# Fitting a nanobody to a helical face of a NifU family protein

A protein surface that mixes oily and charged side chains sets a double problem: a binder must cover the nonpolar groups without burying the charges unpaired. This site, on a NifU family protein from Erysipelotrichaceae, offered such a mixture, with mostly helical leucine, isoleucine and aromatic residues among several acids and bases.

Target: MNEKKVEKVLDKIRPYIQRDGGDVTLDHLQDDIAYVRFHGACVGCMSLDATFYGGIRDLLLEELPQLRDVRIISDNMY

Starting nanobody: QVQLQESGGGLVQAGGSLRLSCAASGSISHILLMGWYRQAPGKQREFVAISIGDLLSSAGSVKGRFTISRDNAKNTVYLQMNSLEPEDTAVYYCNVYADHRGYWGQGTQVTVSA

Co-folded model of the target and the binder:
Amino acid sequence: MNEKKVEKVLDKIRPYIQRDGGDVTLDHLQDDIAYVRFHGACVGCMSLDATFYGGIRDLLLEELPQLRDVRIISDNMY
Amino acid sequence: QVQLQESGGGLVQAGGSLRLSCAASGSISHILLMGWYRQAPGKQREFVAISIGDLLSSAGSVKGRFTISRDNAKNTVYLQMNSLEPEDTAVYYCNVYADHRGYWGQGTQVTVSA
């Protein structure tokens, strides 16, 4: 799995996240696990919402079957 | 507050079809994510299908048989289920992320008899 394939899928959803006041970036890939960051005016709301996080994770895993997992990195790490 | 109303479940014989609907009502300005999950007795909740904007995706176990669609004017998401198998028996839940909050429906039972 390479980062370009993950970025291609993120590019398809990023405009919708941006219209909702946020953003999404791929932080890195490690051991076929994608580490994804969410950004924006309501970052706390997005990072705490299991529906938002779970939905993005489920979509990425189905669109990129070589991934083992998708993990959210919070920008609120102090 | 958003409320979700699921409908369309029921009993169907193997090989049959059902169409589930989930209508979101209340003060809604923007729905980012709509999806379907299911849970059979004694099992963990399982991803079925999701829509994020124009991107649609389905779980591998239902790919080609189930189709998600949405009608943004009605704030409604649909799950068309074809070629149903007994293993599809579960409670199906609608899941919506709108206006920075997540919502779950109450669930609708789908039972597929052999």

All structures and binding outcomes here came from computational prediction, not measurement. Residues are numbered sequentially along each chain, without an antibody numbering scheme. Substitutions were always in the binder, and each variant was built on and compared with the template, the best design up to that point.

## 1. Position 33

Leu33Val, in CDR1, ranked about level with the starting design. Leucine had lain against target Gly55, whereas the shorter valine made no steady contact. That touch apparently contributed little, and the template stayed.

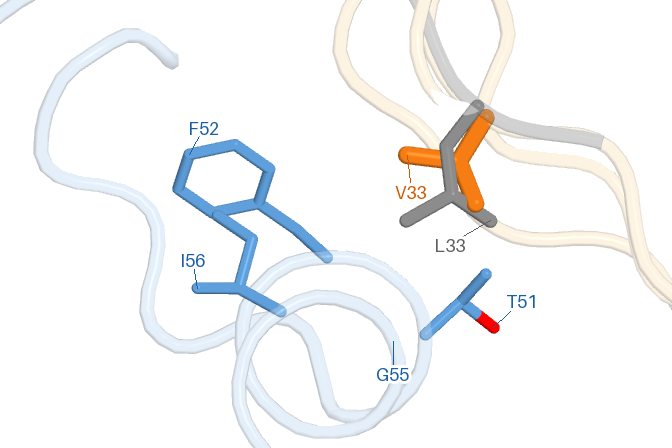
Leu33Val beside target Thr51, Phe52, Gly55 and Ile56, with the old side chain gray, the new one orange and target residues blue. These views use one predicted model apiece and draw its polar contacts as dashes; a bond that most other predictions lack is treated as absent in the text.

## 2. Position 30

His30Tyr, also in CDR1, was expected to enhance affinity. Histidine had packed only on target Asp20. Tyrosine kept that contact, extended to Arg19 and hydrogen-bonded to the backbone of Tyr16, suggesting that a longer ring with a polar tip suited this charged edge. Elsewhere, binder Lys63 gained a salt bridge with target Glu62. This variant became the template.

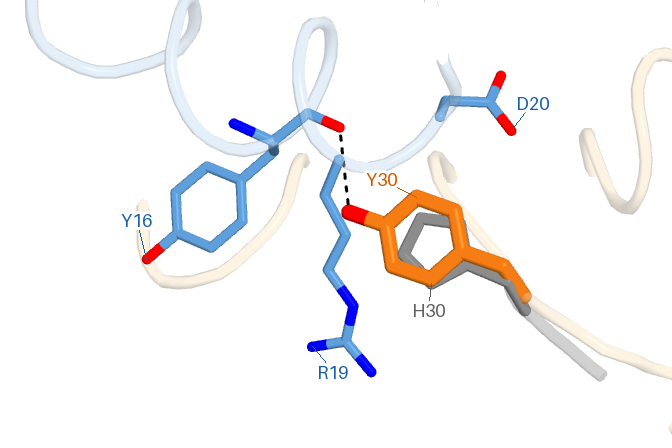
His30Tyr with target Tyr16, Arg19 and Asp20.

## 3. Positions 33, 52 and 53

Leu33Gln/Ile52Arg/Gly53Thr ranked far lower, and the model could not place the binder with confidence. In the template, CDR2 Ile52 had nestled among target Ile13, Ile56 and Leu59. Burying arginine's charge there would plausibly be costly, although the other substitutions may have shared the blame.

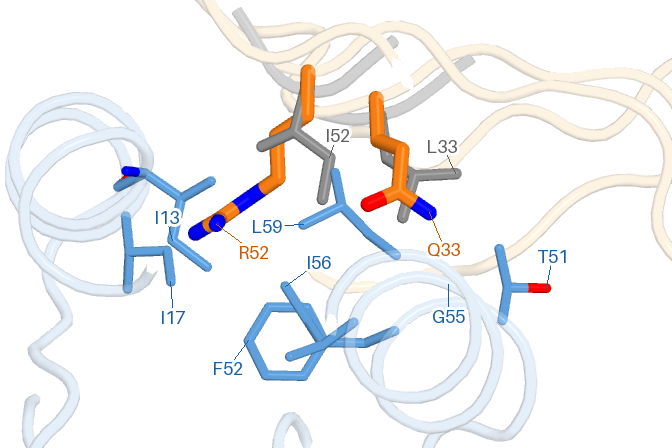
Ile52Arg and Leu33Gln laid onto the template's pose, with target Ile13, Phe52, Ile56 and Leu59.

## 4. Positions 52, 57 and 59

Ile52Leu/Ser57Thr/Ala59His, all in CDR2, came out ahead in the prediction. Leu52 retained the contacts with target Ile13, Ile56 and Leu59 and added Tyr16. Thr57 preserved serine's hydrogen bond to target Glu63 while packing on Leu59, and His59, like alanine, only grazed target Glu62. Fuller nonpolar packing may have outweighed losses elsewhere, including binder Tyr30's hydrogen bond. All three substitutions were carried forward.

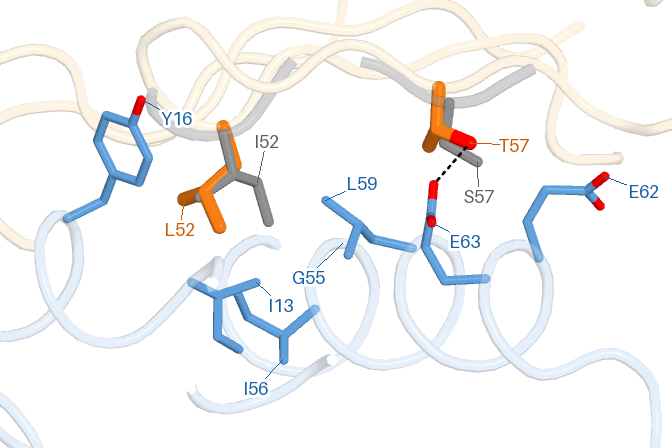
Ile52Leu and Ser57Thr with target Ile13, Tyr16, Ile56, Leu59 and Glu63.

## 5. Positions 52, 55 and 97

Leu52Ile/Leu55Val/Tyr97Met left the ranking essentially unchanged. Ile52 gave up target Tyr16, and binder residue 55 moved from target Leu59 to Lys12 and Ile13. In CDR3, Met97 kept target Phe52 but lost Asp49 and Thr51. Binder Tyr30 regained its hydrogen bond, so gains and losses may have cancelled. The template was retained.

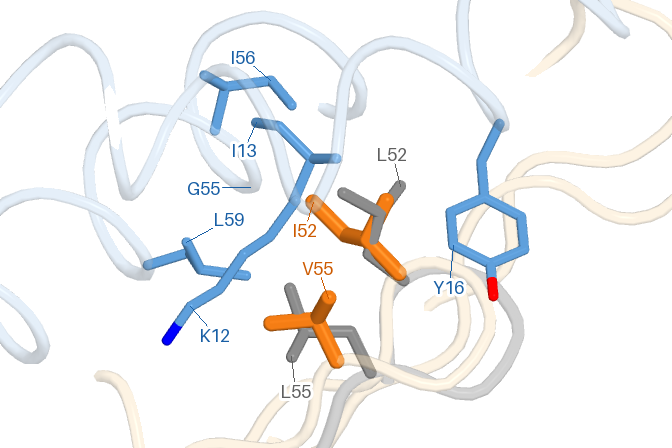
Leu52Ile and Leu55Val with target Lys12, Ile13, Tyr16 and Leu59.

## 6. Positions 30 and 101

Tyr30Ala/Arg101His was expected to reduce affinity. Alanine no longer reached target Arg19 and Asp20, while CDR3 residue 101 merely brushed target Asp49 in either form. Given the earlier gain from tyrosine alone, removing its ring was the likelier cause.

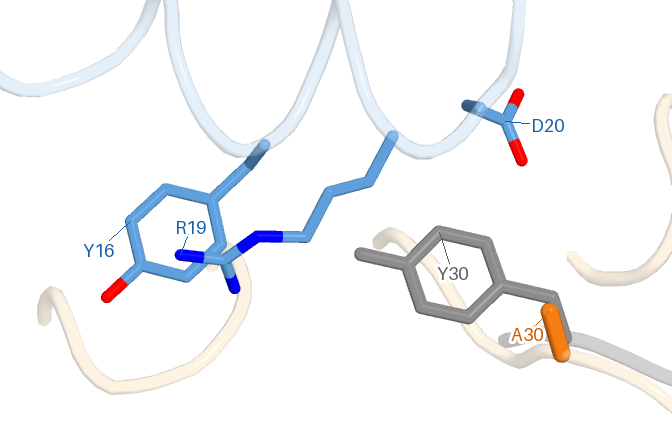
Tyr30Ala with target Tyr16, Arg19 and Asp20.

## 7. Positions 54, 96 and 97

Asp54Val/Val96Leu/Tyr97Asn fell far behind in the prediction. Asn97 hydrogen-bonded to target Asp49 and still touched Phe52, but lost tyrosine's packing on Asp49 and Thr51. Binder residues 54 and 96 had little target contact before or after. Framework Tyr37 also let go of target Asp58, so the damage extended beyond the substituted sites and could not be assigned to any one.

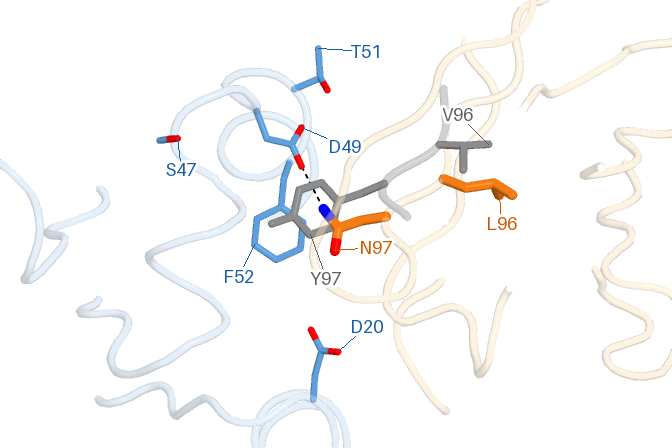
Tyr97Asn and Val96Leu with target Asp49, Thr51 and Phe52.

## 8. Position 102

On its own, Gly102Arg in CDR3 ranked far lower. Glycine's backbone had hydrogen-bonded to target Asp49. Arginine lost this bond and instead packed on target Thr51 and Phe52, bonding to the Thr51 backbone, while binder Asn95 lost its hold on Thr51. Although a nearby acid might seem to invite arginine, the bulky side chain probably disrupted the loop's close approach.

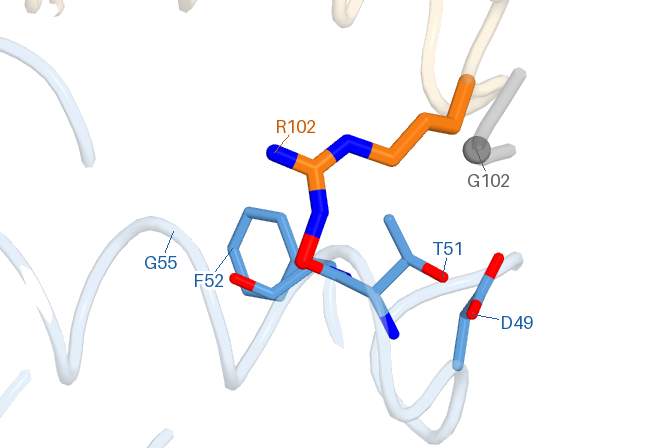
Gly102Arg with target Asp49, Thr51 and Phe52.

## 9. Position 97

Tyr97Met, this time alone, came out behind in the prediction. Methionine covered target Asp49, Thr51 and Phe52, as tyrosine had, and added Met46, but the salt bridge from binder Lys63 to target Glu62 disappeared. A flexible chain may have fitted less well than a rigid ring, a cost perhaps offset by the accompanying substitutions in variant 5.

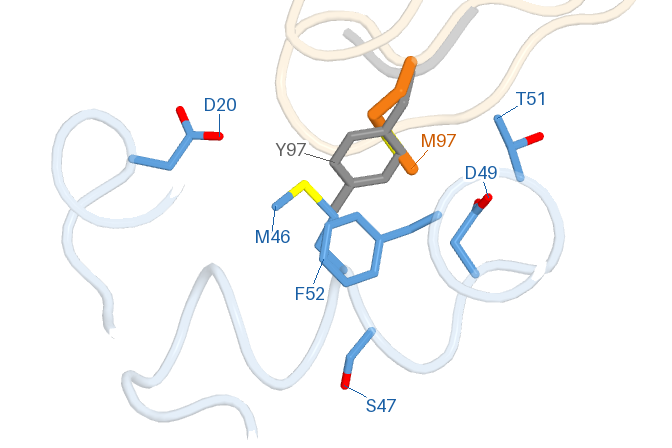
Tyr97Met with target Met46, Asp49, Thr51 and Phe52.

## 10. Positions 33 and 95

With Leu33Phe/Asn95Thr, the design ranked higher. Leu33 had touched only target Phe52 in this template, whereas phenylalanine spread across Thr51, Phe52 and Gly55. Glycine leaves a helix surface open, which could suit a flat ring. In CDR3, Thr95 gave up asparagine's hydrogen bond to target Thr51, while binder Tyr30 and Asp54 regained bonds to target Tyr16. Neither substitution was tested alone, and the pair entered the template together.

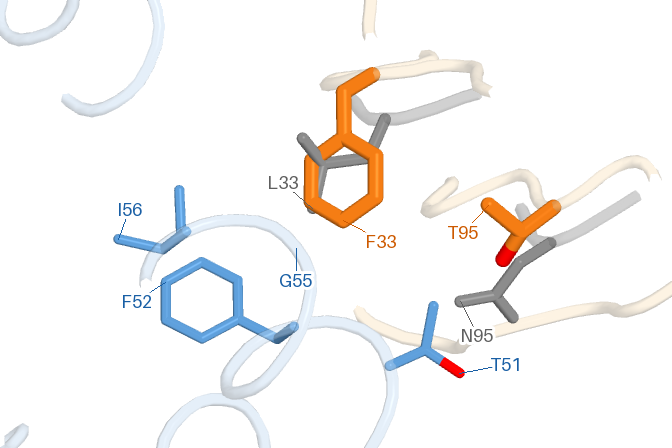
Leu33Phe and Asn95Thr with target Thr51, Phe52 and Gly55.

## 11. Positions 55 and 102

Leu55Ala/Gly102Leu was expected to reduce affinity sharply. Alanine lost leucine's packing on target Lys12 and Leu59, and Leu102 lost the backbone bond to target Asp49. The binder shifted, with its Phe33 leaving target Thr51 and Gly55. Removing bulk in CDR2 and adding it in CDR3 could both have unsettled the fit.

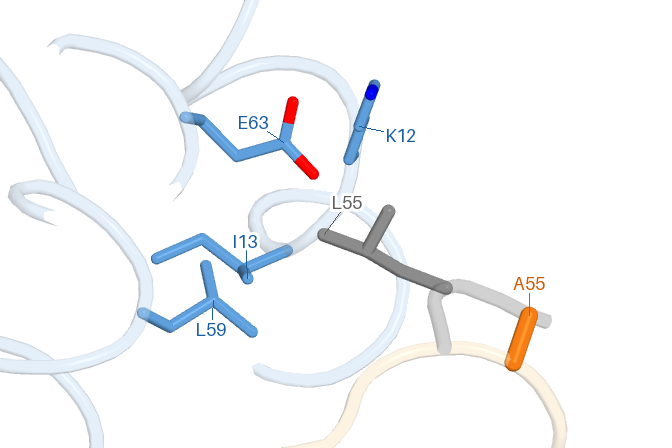
Leu55Ala with target Lys12, Ile13, Leu59 and Glu63.

## 12. Positions 30, 32 and 102

Tyr30Leu/Leu32Ile/Gly102Arg ranked far below the template. Leu30 still packed on target Arg19 and Asp20 but had no hydroxyl to offer the Tyr16 backbone. Residue 32 exchanged target Tyr16, Ile17 and Phe52 for Asp20, a poorer partner for a hydrocarbon. Arg102 again lost the bond to target Asp49 and, judging from variant 8, could have caused the drop by itself.

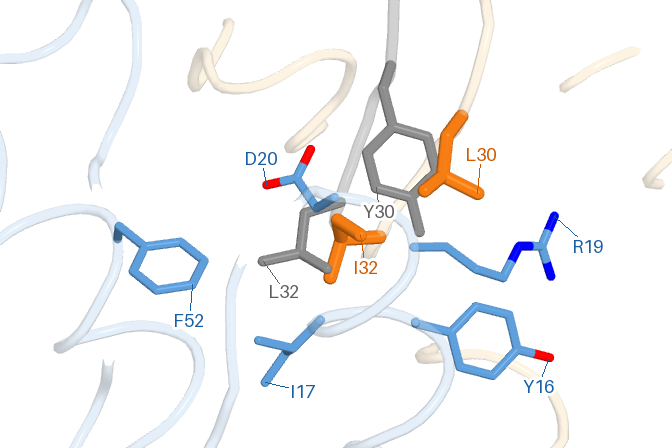
Leu32Ile and Tyr30Leu with target Tyr16, Ile17, Arg19, Asp20 and Phe52.

## 13. Position 53

The prediction put Gly53Asp, in CDR2, behind the template. Aspartate packed on target Tyr16, which glycine had scarcely reached. However, binder Asp54 lost its backbone hydrogen bond to that tyrosine, and binder Leu55 left target Leu59. Glycine may have allowed a loop shape that positioned these neighbors.

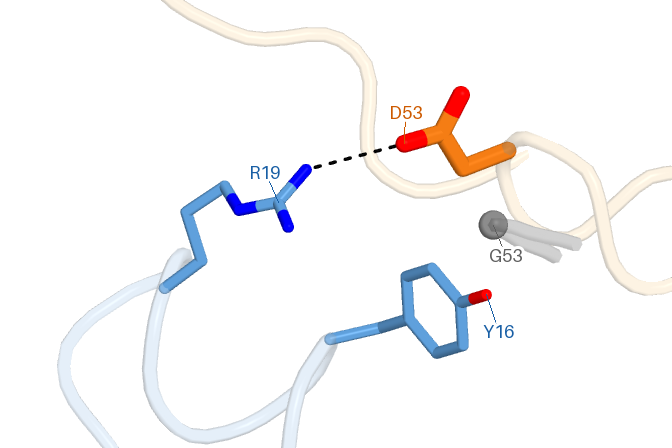
Gly53Asp with target Tyr16 and Arg19.

## 14. Positions 33 and 102

Phe33Tyr/Gly102Ser ranked lower. Tyr33 hydrogen-bonded to the backbone of target Thr51 and kept Phe52, but traded packing on Thr51 and Gly55 for Ile56. Ser102 preserved the backbone bond to target Asp49 and added a side-chain bond. The contacts did not readily explain the decline, though partly buried hydroxyls must repay the cost of shedding water.

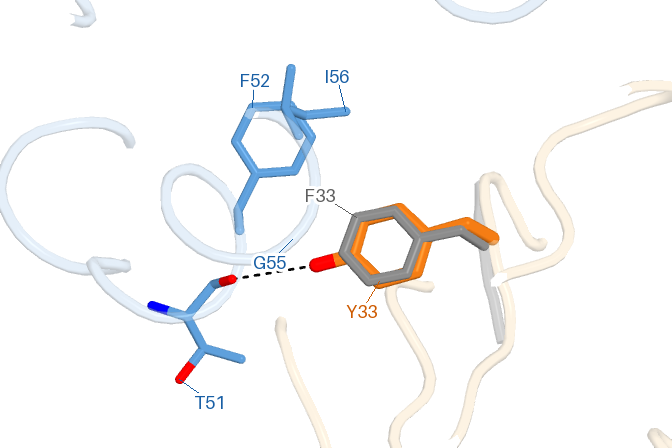
Phe33Tyr with target Thr51, Phe52, Gly55 and Ile56.

## 15. Positions 30, 33 and 100

A large reduction in affinity was expected for Tyr30Asn/Phe33Tyr/His100Arg. Asn30 kept only target Arg19, and Tyr33 bonded to the target's Thr51 backbone but left Phe52. In CDR3, Arg100 retained histidine's packing on target Cys42 and Met46 and its bond to the Asp20 backbone, yet lost the bond to that side chain. Binder Asp54 also lost its bonds to target Tyr16, so several losses may have accumulated.

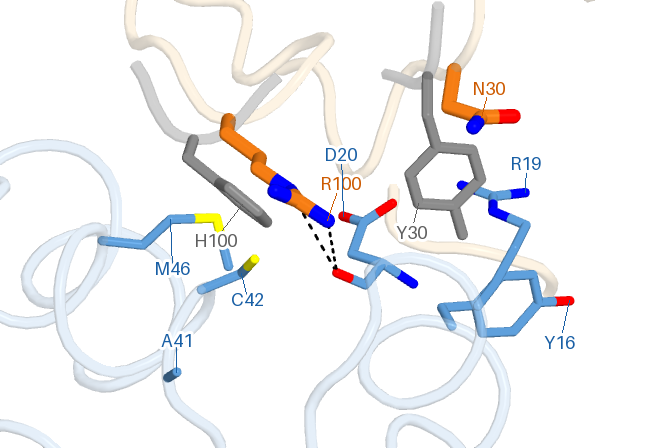
His100Arg and Tyr30Asn with target Tyr16, Arg19, Asp20, Cys42 and Met46.

## 16. Position 59

His59Ala made no appreciable difference to the ranking, and histidine stayed. Both side chains only skimmed target Glu62. This reversal suggested that the gain in variant 4 had come from Leu52, Thr57 or both.

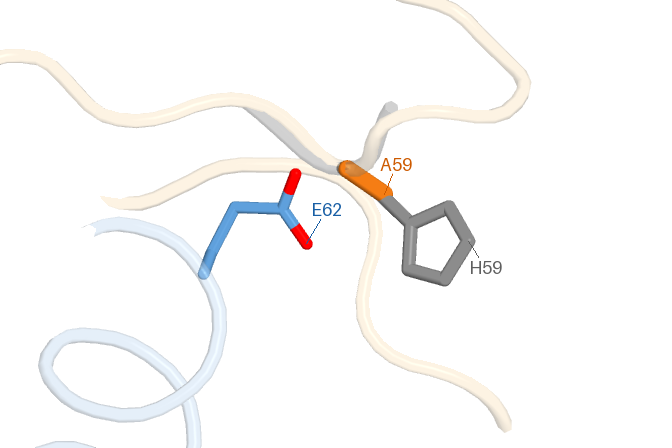
His59Ala with target Glu62.

## 17. Positions 55 and 97

Leu55Lys/Tyr97Val came out far behind in the prediction. Lys55 formed a salt bridge with target Glu63, but both it and binder Leu52 lost contact with target Leu59. Val97 touched target Thr51 and Phe52 without reaching Asp49. An exposed ion pair was apparently poor compensation for the lost nonpolar packing, the missing ring, or both.

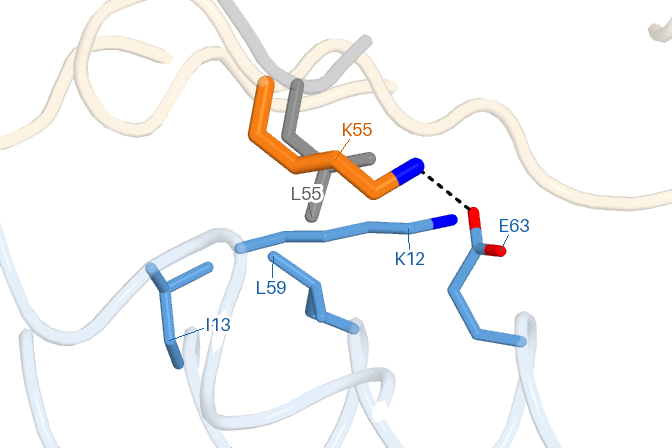
Leu55Lys with target Lys12, Ile13, Leu59 and Glu63.

## 18. Position 103

Tyr103Leu, at the end of CDR3, ranked much like the template and was not adopted. Tyrosine had only brushed target Thr51, and leucine made no lasting contact, as would fit a peripheral position.

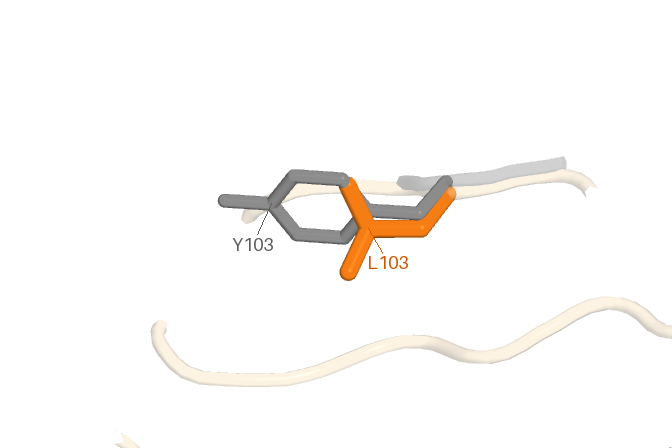
Tyr103Leu, with no target residue close enough to be drawn.

## 19. Positions 50 and 95

Ile50Leu/Thr95Ile came out even in the prediction. In CDR2, Leu50 covered target Gly55 and Leu59 just as isoleucine had. Ile95 packed on target Thr51, and binder Tyr37 gained a bond to the target's Gly54 backbone. These additions brought no evident benefit, and the template stood.

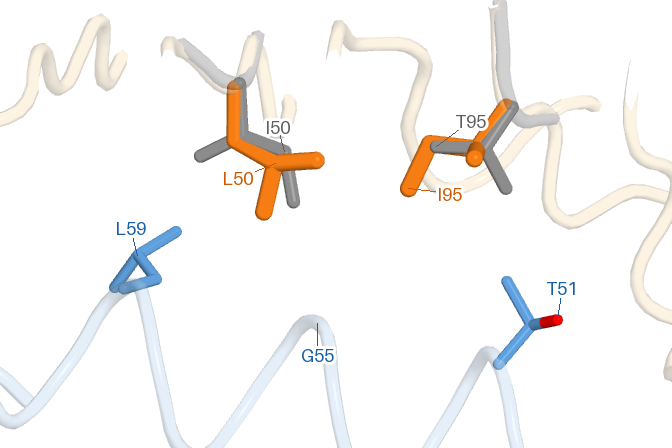
Ile50Leu and Thr95Ile with target Thr51, Gly55 and Leu59.

## The resulting design

The best design was variant 10, carrying His30Tyr/Leu33Phe/Ile52Leu/Ser57Thr/Ala59His/Asn95Thr. It ranked far higher than the starting nanobody, and its interface was predicted with confidence.

Final nanobody: QVQLQESGGGLVQAGGSLRLSCAASGSISYILFMGWYRQAPGKQREFVAISLGDLLTSHGSVKGRFTISRDNAKNTVYLQMNSLEPEDTAVYYCTVYADHRGYWGQGTQVTVSA

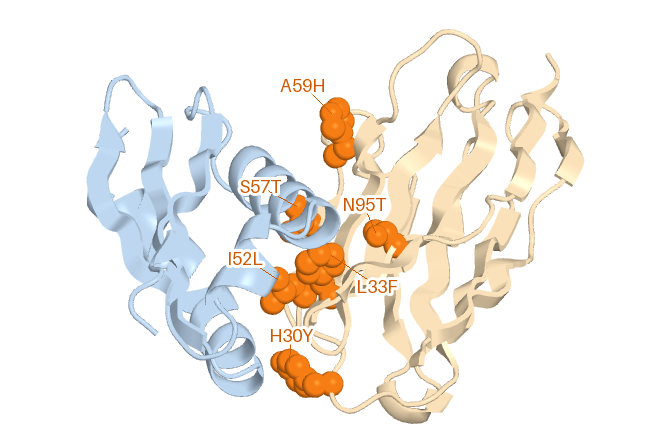
The whole final complex, with the target pale blue, the binder pale orange and side chains that differ from the start as orange spheres.

## What this target wants from a binder

The predictions favored a nonpolar center. Aliphatic side chains at binder positions 50, 52 and 55 covered target Ile13, Gly55 and Leu59, and similar residues were tolerated in combination. Binder Leu32, Phe33 and Tyr97 surrounded target Phe52, with phenylalanine at 33 in the best design and tyrosine preferred to methionine at 97.

Around this center, the predictions favored tyrosine at 30, against target Arg19 and Asp20, and retained a rim of polar pairs. Binder Asp54 met target Tyr16, His100 met Asp20, Thr57 met Glu63, and framework Tyr37, Lys63 and Trp104 met Asp58, Glu62 and Thr51, respectively. Several of these were never tested alone. Binder positions 59 and 103 appeared permissive.

The predictions disfavored replacing binder Gly53 or Gly102, especially with a bulky residue at 102, whose backbone approached target Asp49. Variants with a charge at 52 or 55, a smaller residue than tyrosine at 30, or a hydroxyl on the ring at 33 also ranked lower, though always alongside other substitutions. Throughout, a new hydrogen bond or salt bridge was no guarantee of higher predicted affinity, particularly when existing packing was lost.